# Design review of a nanobody against GldC

The starting design is a nanobody (VHH) modelled against GldC, a gliding motility protein from Bacteroidota. It lies across a helical surface of the target and the adjoining C-terminal tail.

Target sequence: MAKKSQIHIDIELGEDQIPDTISWHATDSTASEPQISKALMLSLWDPHYRETMRIDLWTREMTLEEMNVFMFQTFMTMADTYKKANNDEKLAASIRDFAVSFGEKTQVIKKT

Starting nanobody: EVQLVESGGGLVQAGGSLRLSCVASGIDISDLFLAWYRQPPGNERDWVATIYEEYTGYADSVKGRFTVSRDNAKNTLYLQMNSLEPEDTATYYCWDLQNQIWGQGTLVTVSS

Co-folded model of the target and the binder:
Amino acid sequence: MAKKSQIHIDIELGEDQIPDTISWHATDSTASEPQISKALMLSLWDPHYRETMRIDLWTREMTLEEMNVFMFQTFMTMADTYKKANNDEKLAASIRDFAVSFGEKTQVIKKT
Amino acid sequence: EVQLVESGGGLVQAGGSLRLSCVASGIDISDLFLAWYRQPPGNERDWVATIYEEYTGYADSVKGRFTVSRDNAKNTLYLQMNSLEPEDTATYYCWDLQNQIWGQGTLVTVSS
Repeated sequence: MAKKSQIHIDIELGEDQIPDTISWHATDSTASEPQISKALMLSLWDPHYRETMRIDLWTREMTLEEMNVFMFQTFMTMADTYKKANNDEKLAASIRDFAVSFGEKTQVIKKT
Repeated sequence: EVQLVESGGGLVQAGGSLRLSCVASGIDISDLFLAWYRQPPGNERDWVATIYEEYTGYADSVKGRFTVSRDNAKNTLYLQMNSLEPEDTATYYCWDLQNQIWGQGTLVTVSS
């Protein structure tokens, strides 16, 4: 029998349709309580239409600084994902180069 | 297998300095995106500083007071904390983005 794993994401919206709270829990998690997040970026590959479906949300309390750090780290981890998935270090390095450029332009990082 | 171990925390007077260390084992830190986070008592974990290659980044709350660095030969990440304030009181963690690994933390208490 196949093992089931679930991710539950609860989003509380304010009256203006802006997320107030994002919480999540995974059945494989060792955490005893739901975890709180300020931002969510979810990508789903639809095999029928061969399209990437996106759900992007962030709470009203997410700051510009936090968004820049979040995006920068996301781009960096996408490079690692690509290397693991396709074993293509050259293209993974190109993604990392973009992430570094993004980090510099948003002042998350600077060259020392 | 892969471990990050922080040390150097302790009790310090406001205006004082501390240097934290994070020693890695089972992995070479040379090419890693490494960061310091902190968790004040009863609060959430906050980003403090990042180092990747010749790039560094700092949260606004610590710019000019904290310096992140590393010694690749010792496989060690450092955080130099100067001009400490009571709001810097927290457990400090090092973090490895690529492997998604946290250290156990080291407590810093800044007293008036």

Numbering is sequential along each chain and follows no antibody scheme. The nanobody's F33 (CDR1), Y52 (CDR2), W95 and L97 (CDR3) cover a helical patch formed by target F72, Q73, M76, T77 and V100. From the framework, Y37 hydrogen-bonds to target Q73 and W47 rests on target V69. CDR2 residues E54, Y55 and T56 follow the target's tail from I109 to T112.

All structures here are computer models, and every effect on binding is predicted from them rather than measured.

## Y55R

The Y55R mutant is expected to be a weaker binder than the starting design. Arginine keeps the tyrosine's neighbors and forms a salt bridge with target E104, but the nanobody's E54 loses its packing and salt bridge with target K111. Framework D46 also ends up near the like-charged target E66. These costs appear to outweigh the new charge pair.

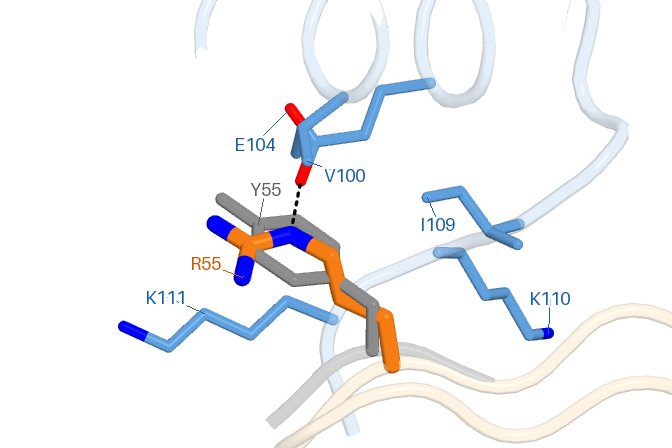
Y55R, with the old side chain in gray, the new one in orange, and target V100, E104 and I109 to K111 in blue. These views use one predicted model apiece and draw its polar contacts as dashes; the text follows the consensus of the predictions, so the two can differ.

## F33E

Replacing F33 in CDR1 with glutamate is predicted to improve binding, and this mutant becomes the current lead. Both side chains lie against target F72, so the contacts do not explain the gain. An aromatic partner for F72 seems unnecessary here.

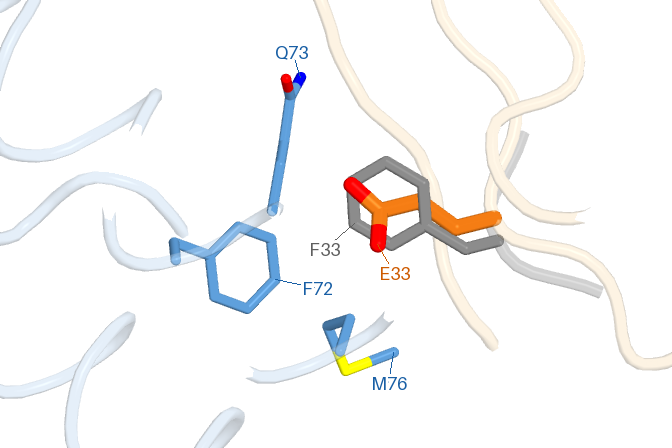
F33E beside target F72, Q73 and M76.

## Y52N, E54Q and L97F

With Y52N, E54Q and L97F together, predicted affinity falls sharply, and the nanobody cannot be placed reliably. In the current lead, Y52 covers target M76, R96 and V100, E54 pairs with target K111, and L97 meets target Q73 and T77. The mutant gives up a ring and a charge while adding bulk in CDR3, and any of these could be responsible.

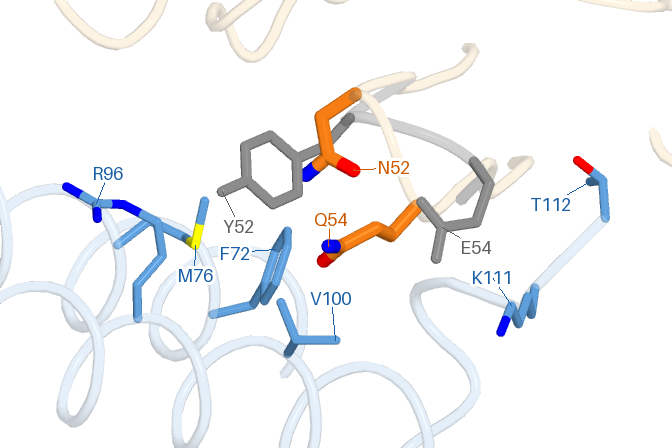
E54Q and Y52N overlaid on the earlier pose, with target M76, R96, V100 and K111.

## E54D

E54D alone leaves predicted binding about the same, so the current lead stays. The shorter aspartate retains the salt bridge to target K111 and the hydrogen bonds to target T112. Those bonds involve the backbone, which may explain why side-chain length matters little.

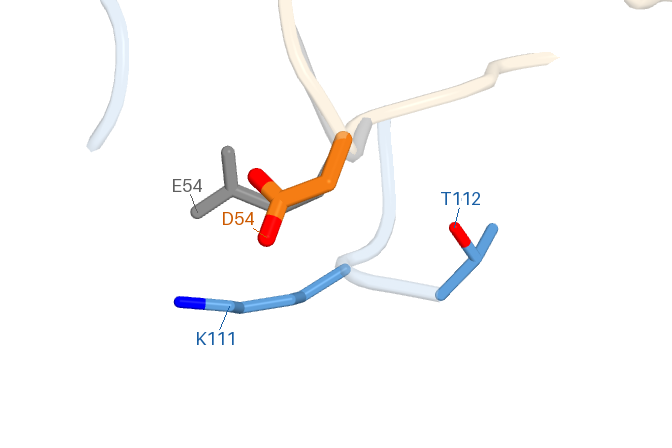
E54D next to target K111 and T112.

## L32N, L34M and E54D

The mutant combining L32N, L34M and E54D ranks level with the current lead and is set aside. Neither CDR1 position has a lasting contact with the target before or after replacement, and D54 again preserves the glutamate's interactions with the tail.

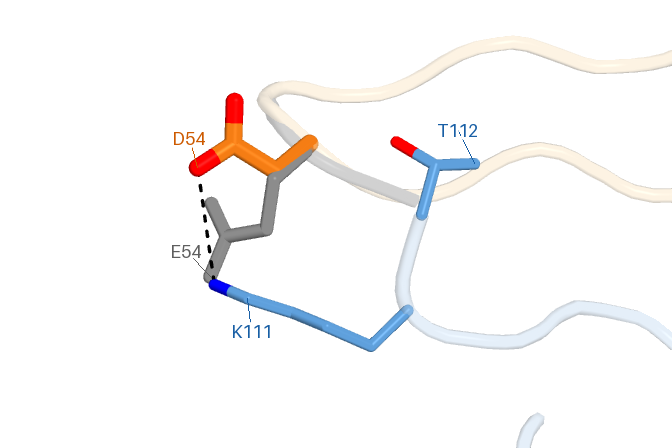
The E54D replacement of this triple mutant, with target K111 and T112.

## Y52P and T56N

Pairing Y52P with T56N in CDR2 is computed to be highly unfavorable, and no dependable binding geometry emerges. Proline removes the ring that covers target M76 and V100, and it restricts the loop's backbone. That might also disturb the main-chain hydrogen bond from position 56 to target K110, although the two replacements cannot be separated.

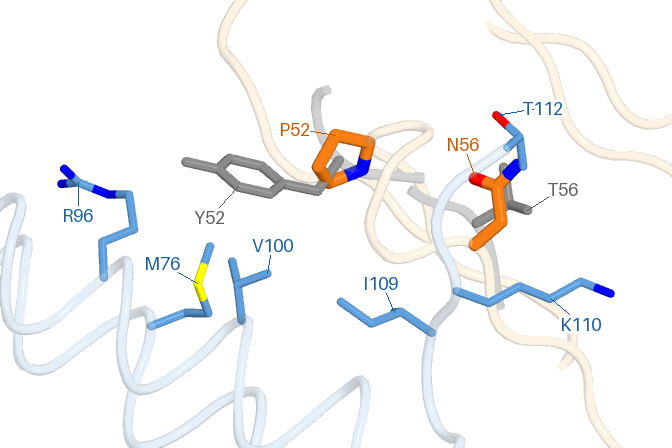
T56N and Y52P overlaid on the earlier pose, with target M76, V100, K110 and T112.

## T56W and Q98K

Together, T56W and Q98K are predicted to impair binding. Tryptophan keeps the backbone bond to target K110, adds packing against that lysine and hydrogen-bonds to target T112. In CDR3, K98 settles against target D80, which the glutamine only grazed. The added contacts leave the decline unexplained, a reminder that touching more of the target need not help.

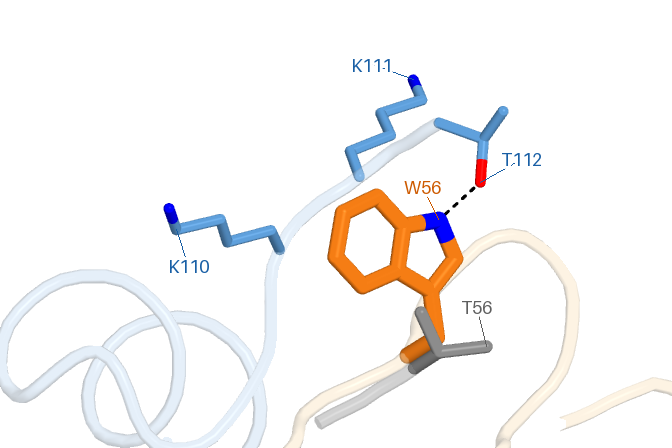
T56W alongside target K110, K111 and T112.

## L34M and E54D

Predicted affinity holds steady with L34M and E54D, and the current lead is retained. M34 makes no consistent target contact. D54 still lies against target K111 and bonds to target T112, but this time without the salt bridge, suggesting that the charge pair is dispensable.

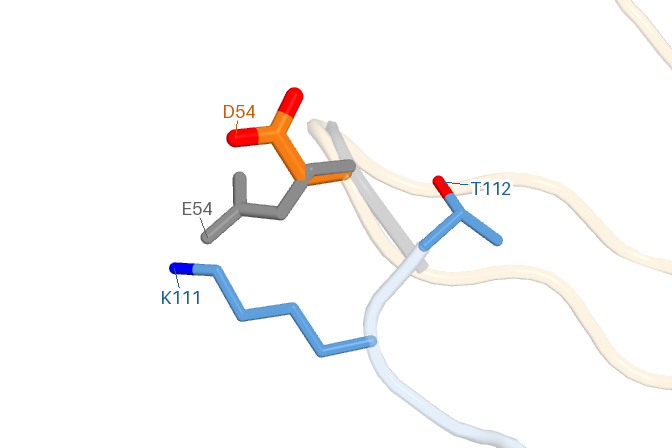
The E54D replacement of this double mutant, with target K111 and T112.

## E33H and T56D

The combination of E33H and T56D is computed to be roughly neutral and is not carried forward. Histidine touches target F72 as glutamate did. D56 keeps the threonine's contacts and adds a salt bridge to target K110. Either that bridge is worth little, as is common for charge pairs exposed to water, or the replacements offset each other.

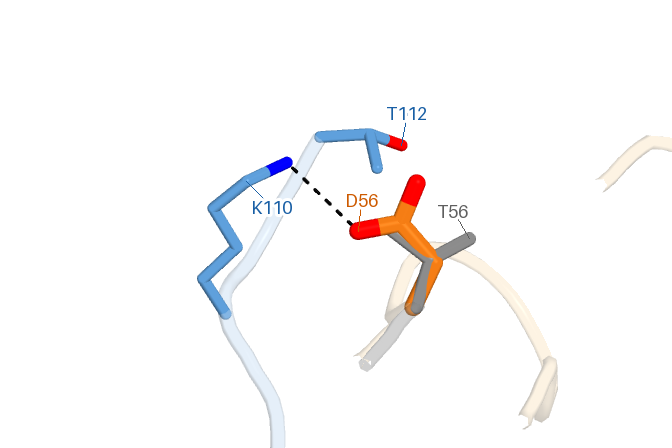
T56D with target K110 and T112.

## N99S

N99S in CDR3 makes no appreciable difference to predicted binding, leaving the current lead in place. This fits a position where neither asparagine nor serine steadily engages the target.

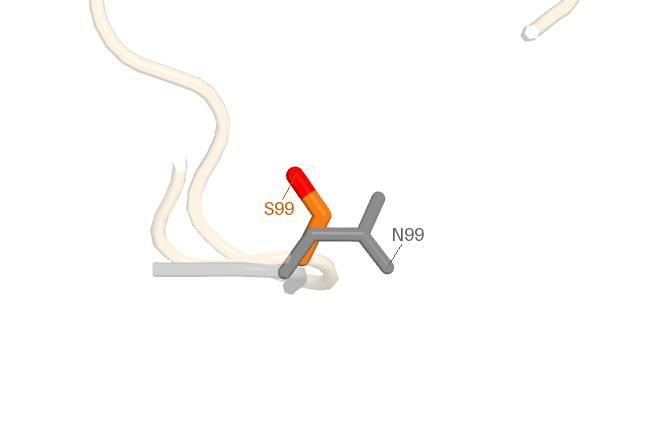
N99S, with no target residue near enough to draw.

## E33V, E53K and E54D

The mutant carrying E33V, E53K and E54D is expected to be a stronger binder and becomes the current lead. Position 33 shifts its contact from target F72 to M76, a reasonable nonpolar partner for valine. Position 53 has no stable contact with either charge. D54 holds the tail without the salt bridge to target K111, and framework W47 loses touch with target V108.

Since E54D was neutral alone, the gain probably involves valine, the charge reversal at 53, or both.

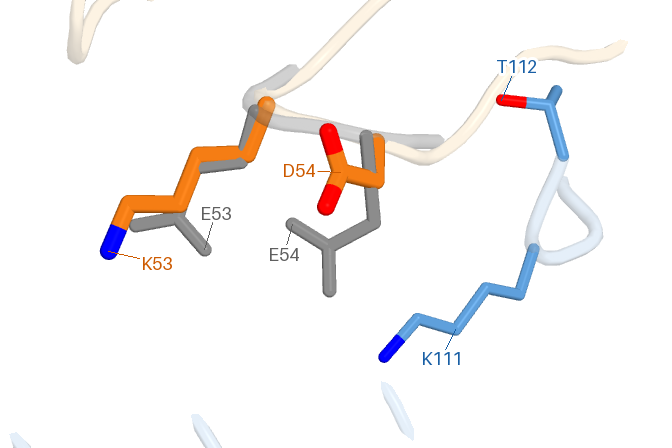
E54D and E53K, shown with target K111 and T112.

## Y52L and G57S

Y52L with G57S ranks far worse than the current lead. Leucine keeps target M76 but trades V100 for F72. Serine hydrogen-bonds to the backbone of target V108, which glycine only brushed.

Elsewhere, nanobody Y37 loses its bond to target Q73, W47 leaves target E65 and V69, and D31 approaches the like-charged target E89. New contacts from V33 to target F72 and from Q98 to target D80 apparently do not compensate.

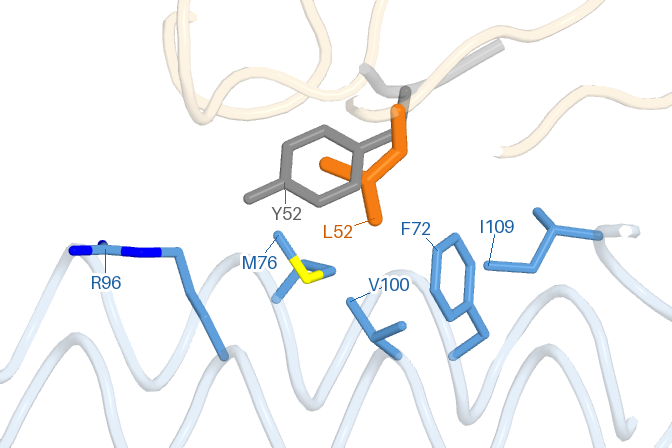
Y52L among target F72, M76, R96, V100 and I109.

## G57S

On its own, G57S is predicted to impair binding. Serine again bonds to the backbone of target V108, and it also presses against target I109. Although nanobody V33 and Y52 gain contacts, the same Y37 and W47 interactions disappear and D31 again nears target E89.

Serine is thus enough to cause that rearrangement, perhaps because a side chain here pushes the framework off the helix. The steeper fall in the previous mutant suggests a further cost from Y52L.

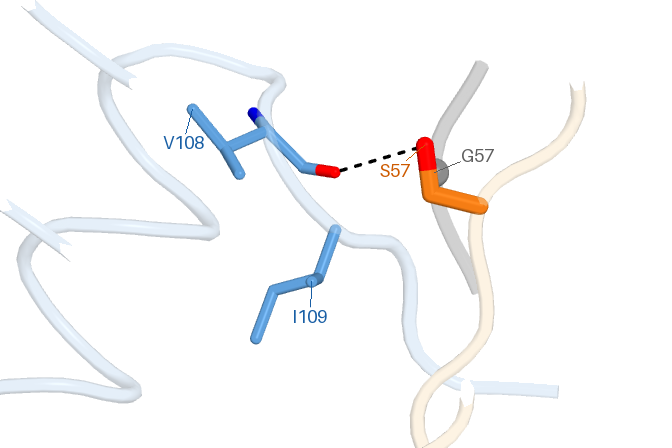
G57S beside target V108 and I109.

## Y58H and N99S

Predicted affinity rises with Y58H and N99S, and both pass into the current lead. In CDR2, Y58 skimmed target E65 and V108, whereas histidine skims only V108. S99 has no steady contact, but nearby L97 gains one with target M76. N99S was neutral in an earlier background, which points toward Y58H or the pairing, though such faint direct contacts offer no clear mechanism.

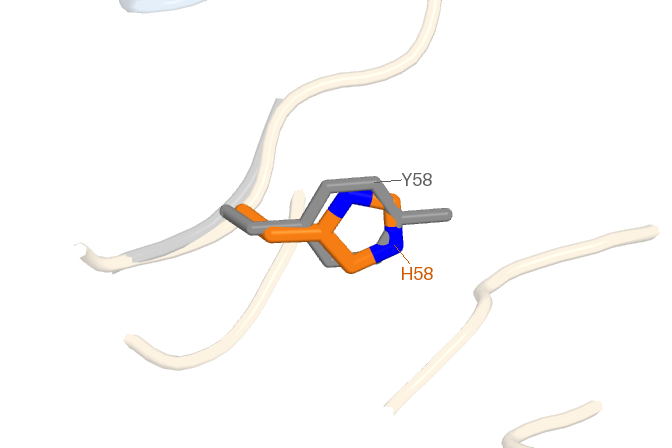
Y58H, with no target residue within drawing distance.

## T50D, Y52L and A59P

The CDR2 mutant T50D, Y52L and A59P is expected to be a much weaker binder, and its position on the target is uncertain. In the current lead, T50 lies at the fringe of target F72 and I109, an unpromising nonpolar setting for aspartate. Y52L removes the ring over target M76 and V100, while proline may strain the backbone near target E65. Each could contribute.

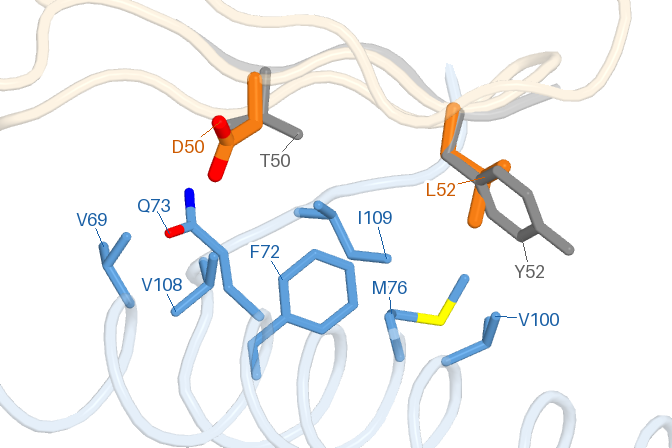
Y52L and T50D, with target residues including F72, M76, V100 and I109.

## Y55W

The single replacement Y55W is computed to be strongly unfavorable and yields no trustworthy pose. Tyrosine spans target V100 and E104 on the helix and I109 to K111 on the tail. Because arginine also ranked worse, the site seems to prefer tyrosine's particular shape, which neither a larger ring nor a flexible charged chain reproduces.

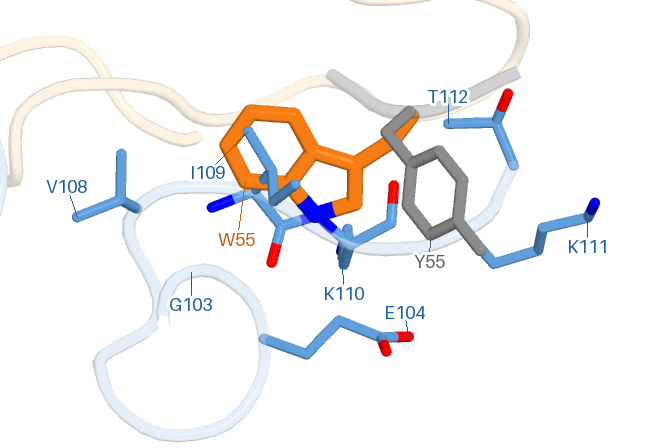
Y55W overlaid on the earlier pose, with target G103, E104 and V108 to T112.

## V33L

V33L ranks about the same as the current lead, so valine stays. Leucine reaches target F72 as well as M76, but the extra nonpolar contact brings no clear predicted benefit.

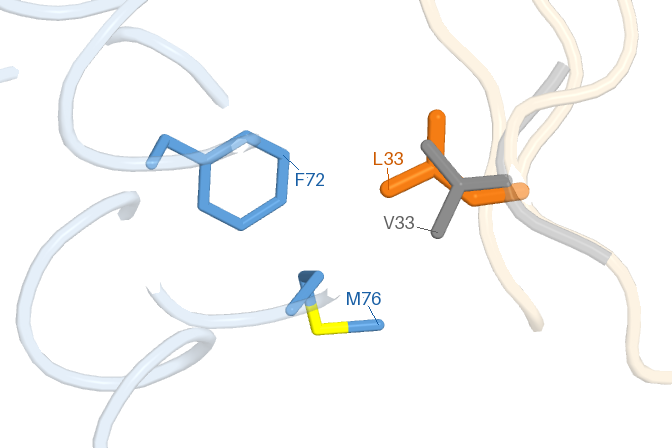
V33L against target F72 and M76.

## Y52Q and D54R

Y52Q combined with D54R is predicted to impair binding severely, leaving no well-defined placement. Glutamine puts a polar group where tyrosine covered target M76 and V100, and arginine brings positive charge next to target K111. Lost packing and repulsion are both plausible causes.

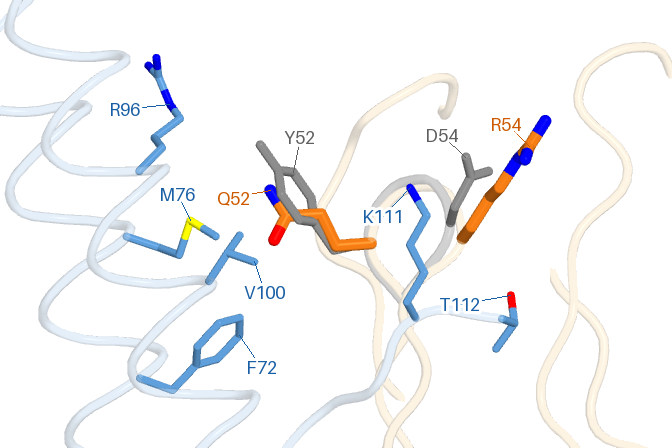
D54R and Y52Q overlaid on the earlier pose, with target M76, V100, K111 and T112.

## F33V, E53K, E54D, Y58H and N99S together

The best design overall carries these five replacements. It ranks far better than the starting nanobody, and its interface is predicted with moderate confidence.

Final nanobody: EVQLVESGGGLVQAGGSLRLSCVASGIDISDLVLAWYRQPPGNERDWVATIYKDYTGHADSVKGRFTVSRDNAKNTLYLQMNSLEPEDTATYYCWDLQSQIWGQGTLVTVSS

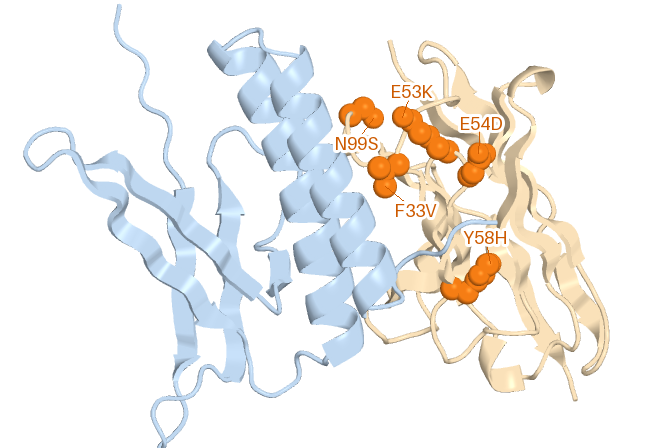
The whole final complex, with the target in pale blue, the nanobody in pale orange and side chains that differ from the start as orange spheres.

## What GldC asks of a binder

The predictions favor a CDR2 that links the target's helices to its tail, with Y52 over target M76 and V100 and Y55 between helix and tail. The case for Y55 rests on single replacements. Every mutant lacking Y52 ranks far worse, though each carries other changes too. Nanobody positions 54 and 56 hold target T112 and K110 through backbone hydrogen bonds. Either acidic residue serves at 54, and threonine suffices at 56.

Glycine is favored over serine at 57, apparently because it lets framework Y37 reach target Q73 and W47 reach target E65 and V69. In CDR3, the large nonpolar W95 and L97 cover target Q73, M76 and T77, although neither is tested alone. Position 33 accepts varied side chains smaller than phenylalanine, with valine and leucine comparable. K53 and H58 belong to improved mutants, without proof of their separate value.

The predictions argue against replacing the tyrosines at 52 and 55 or crowding position 57. They also give little reason to pursue extra salt bridges or hydrogen bonds near the tail, especially where these displace existing packing.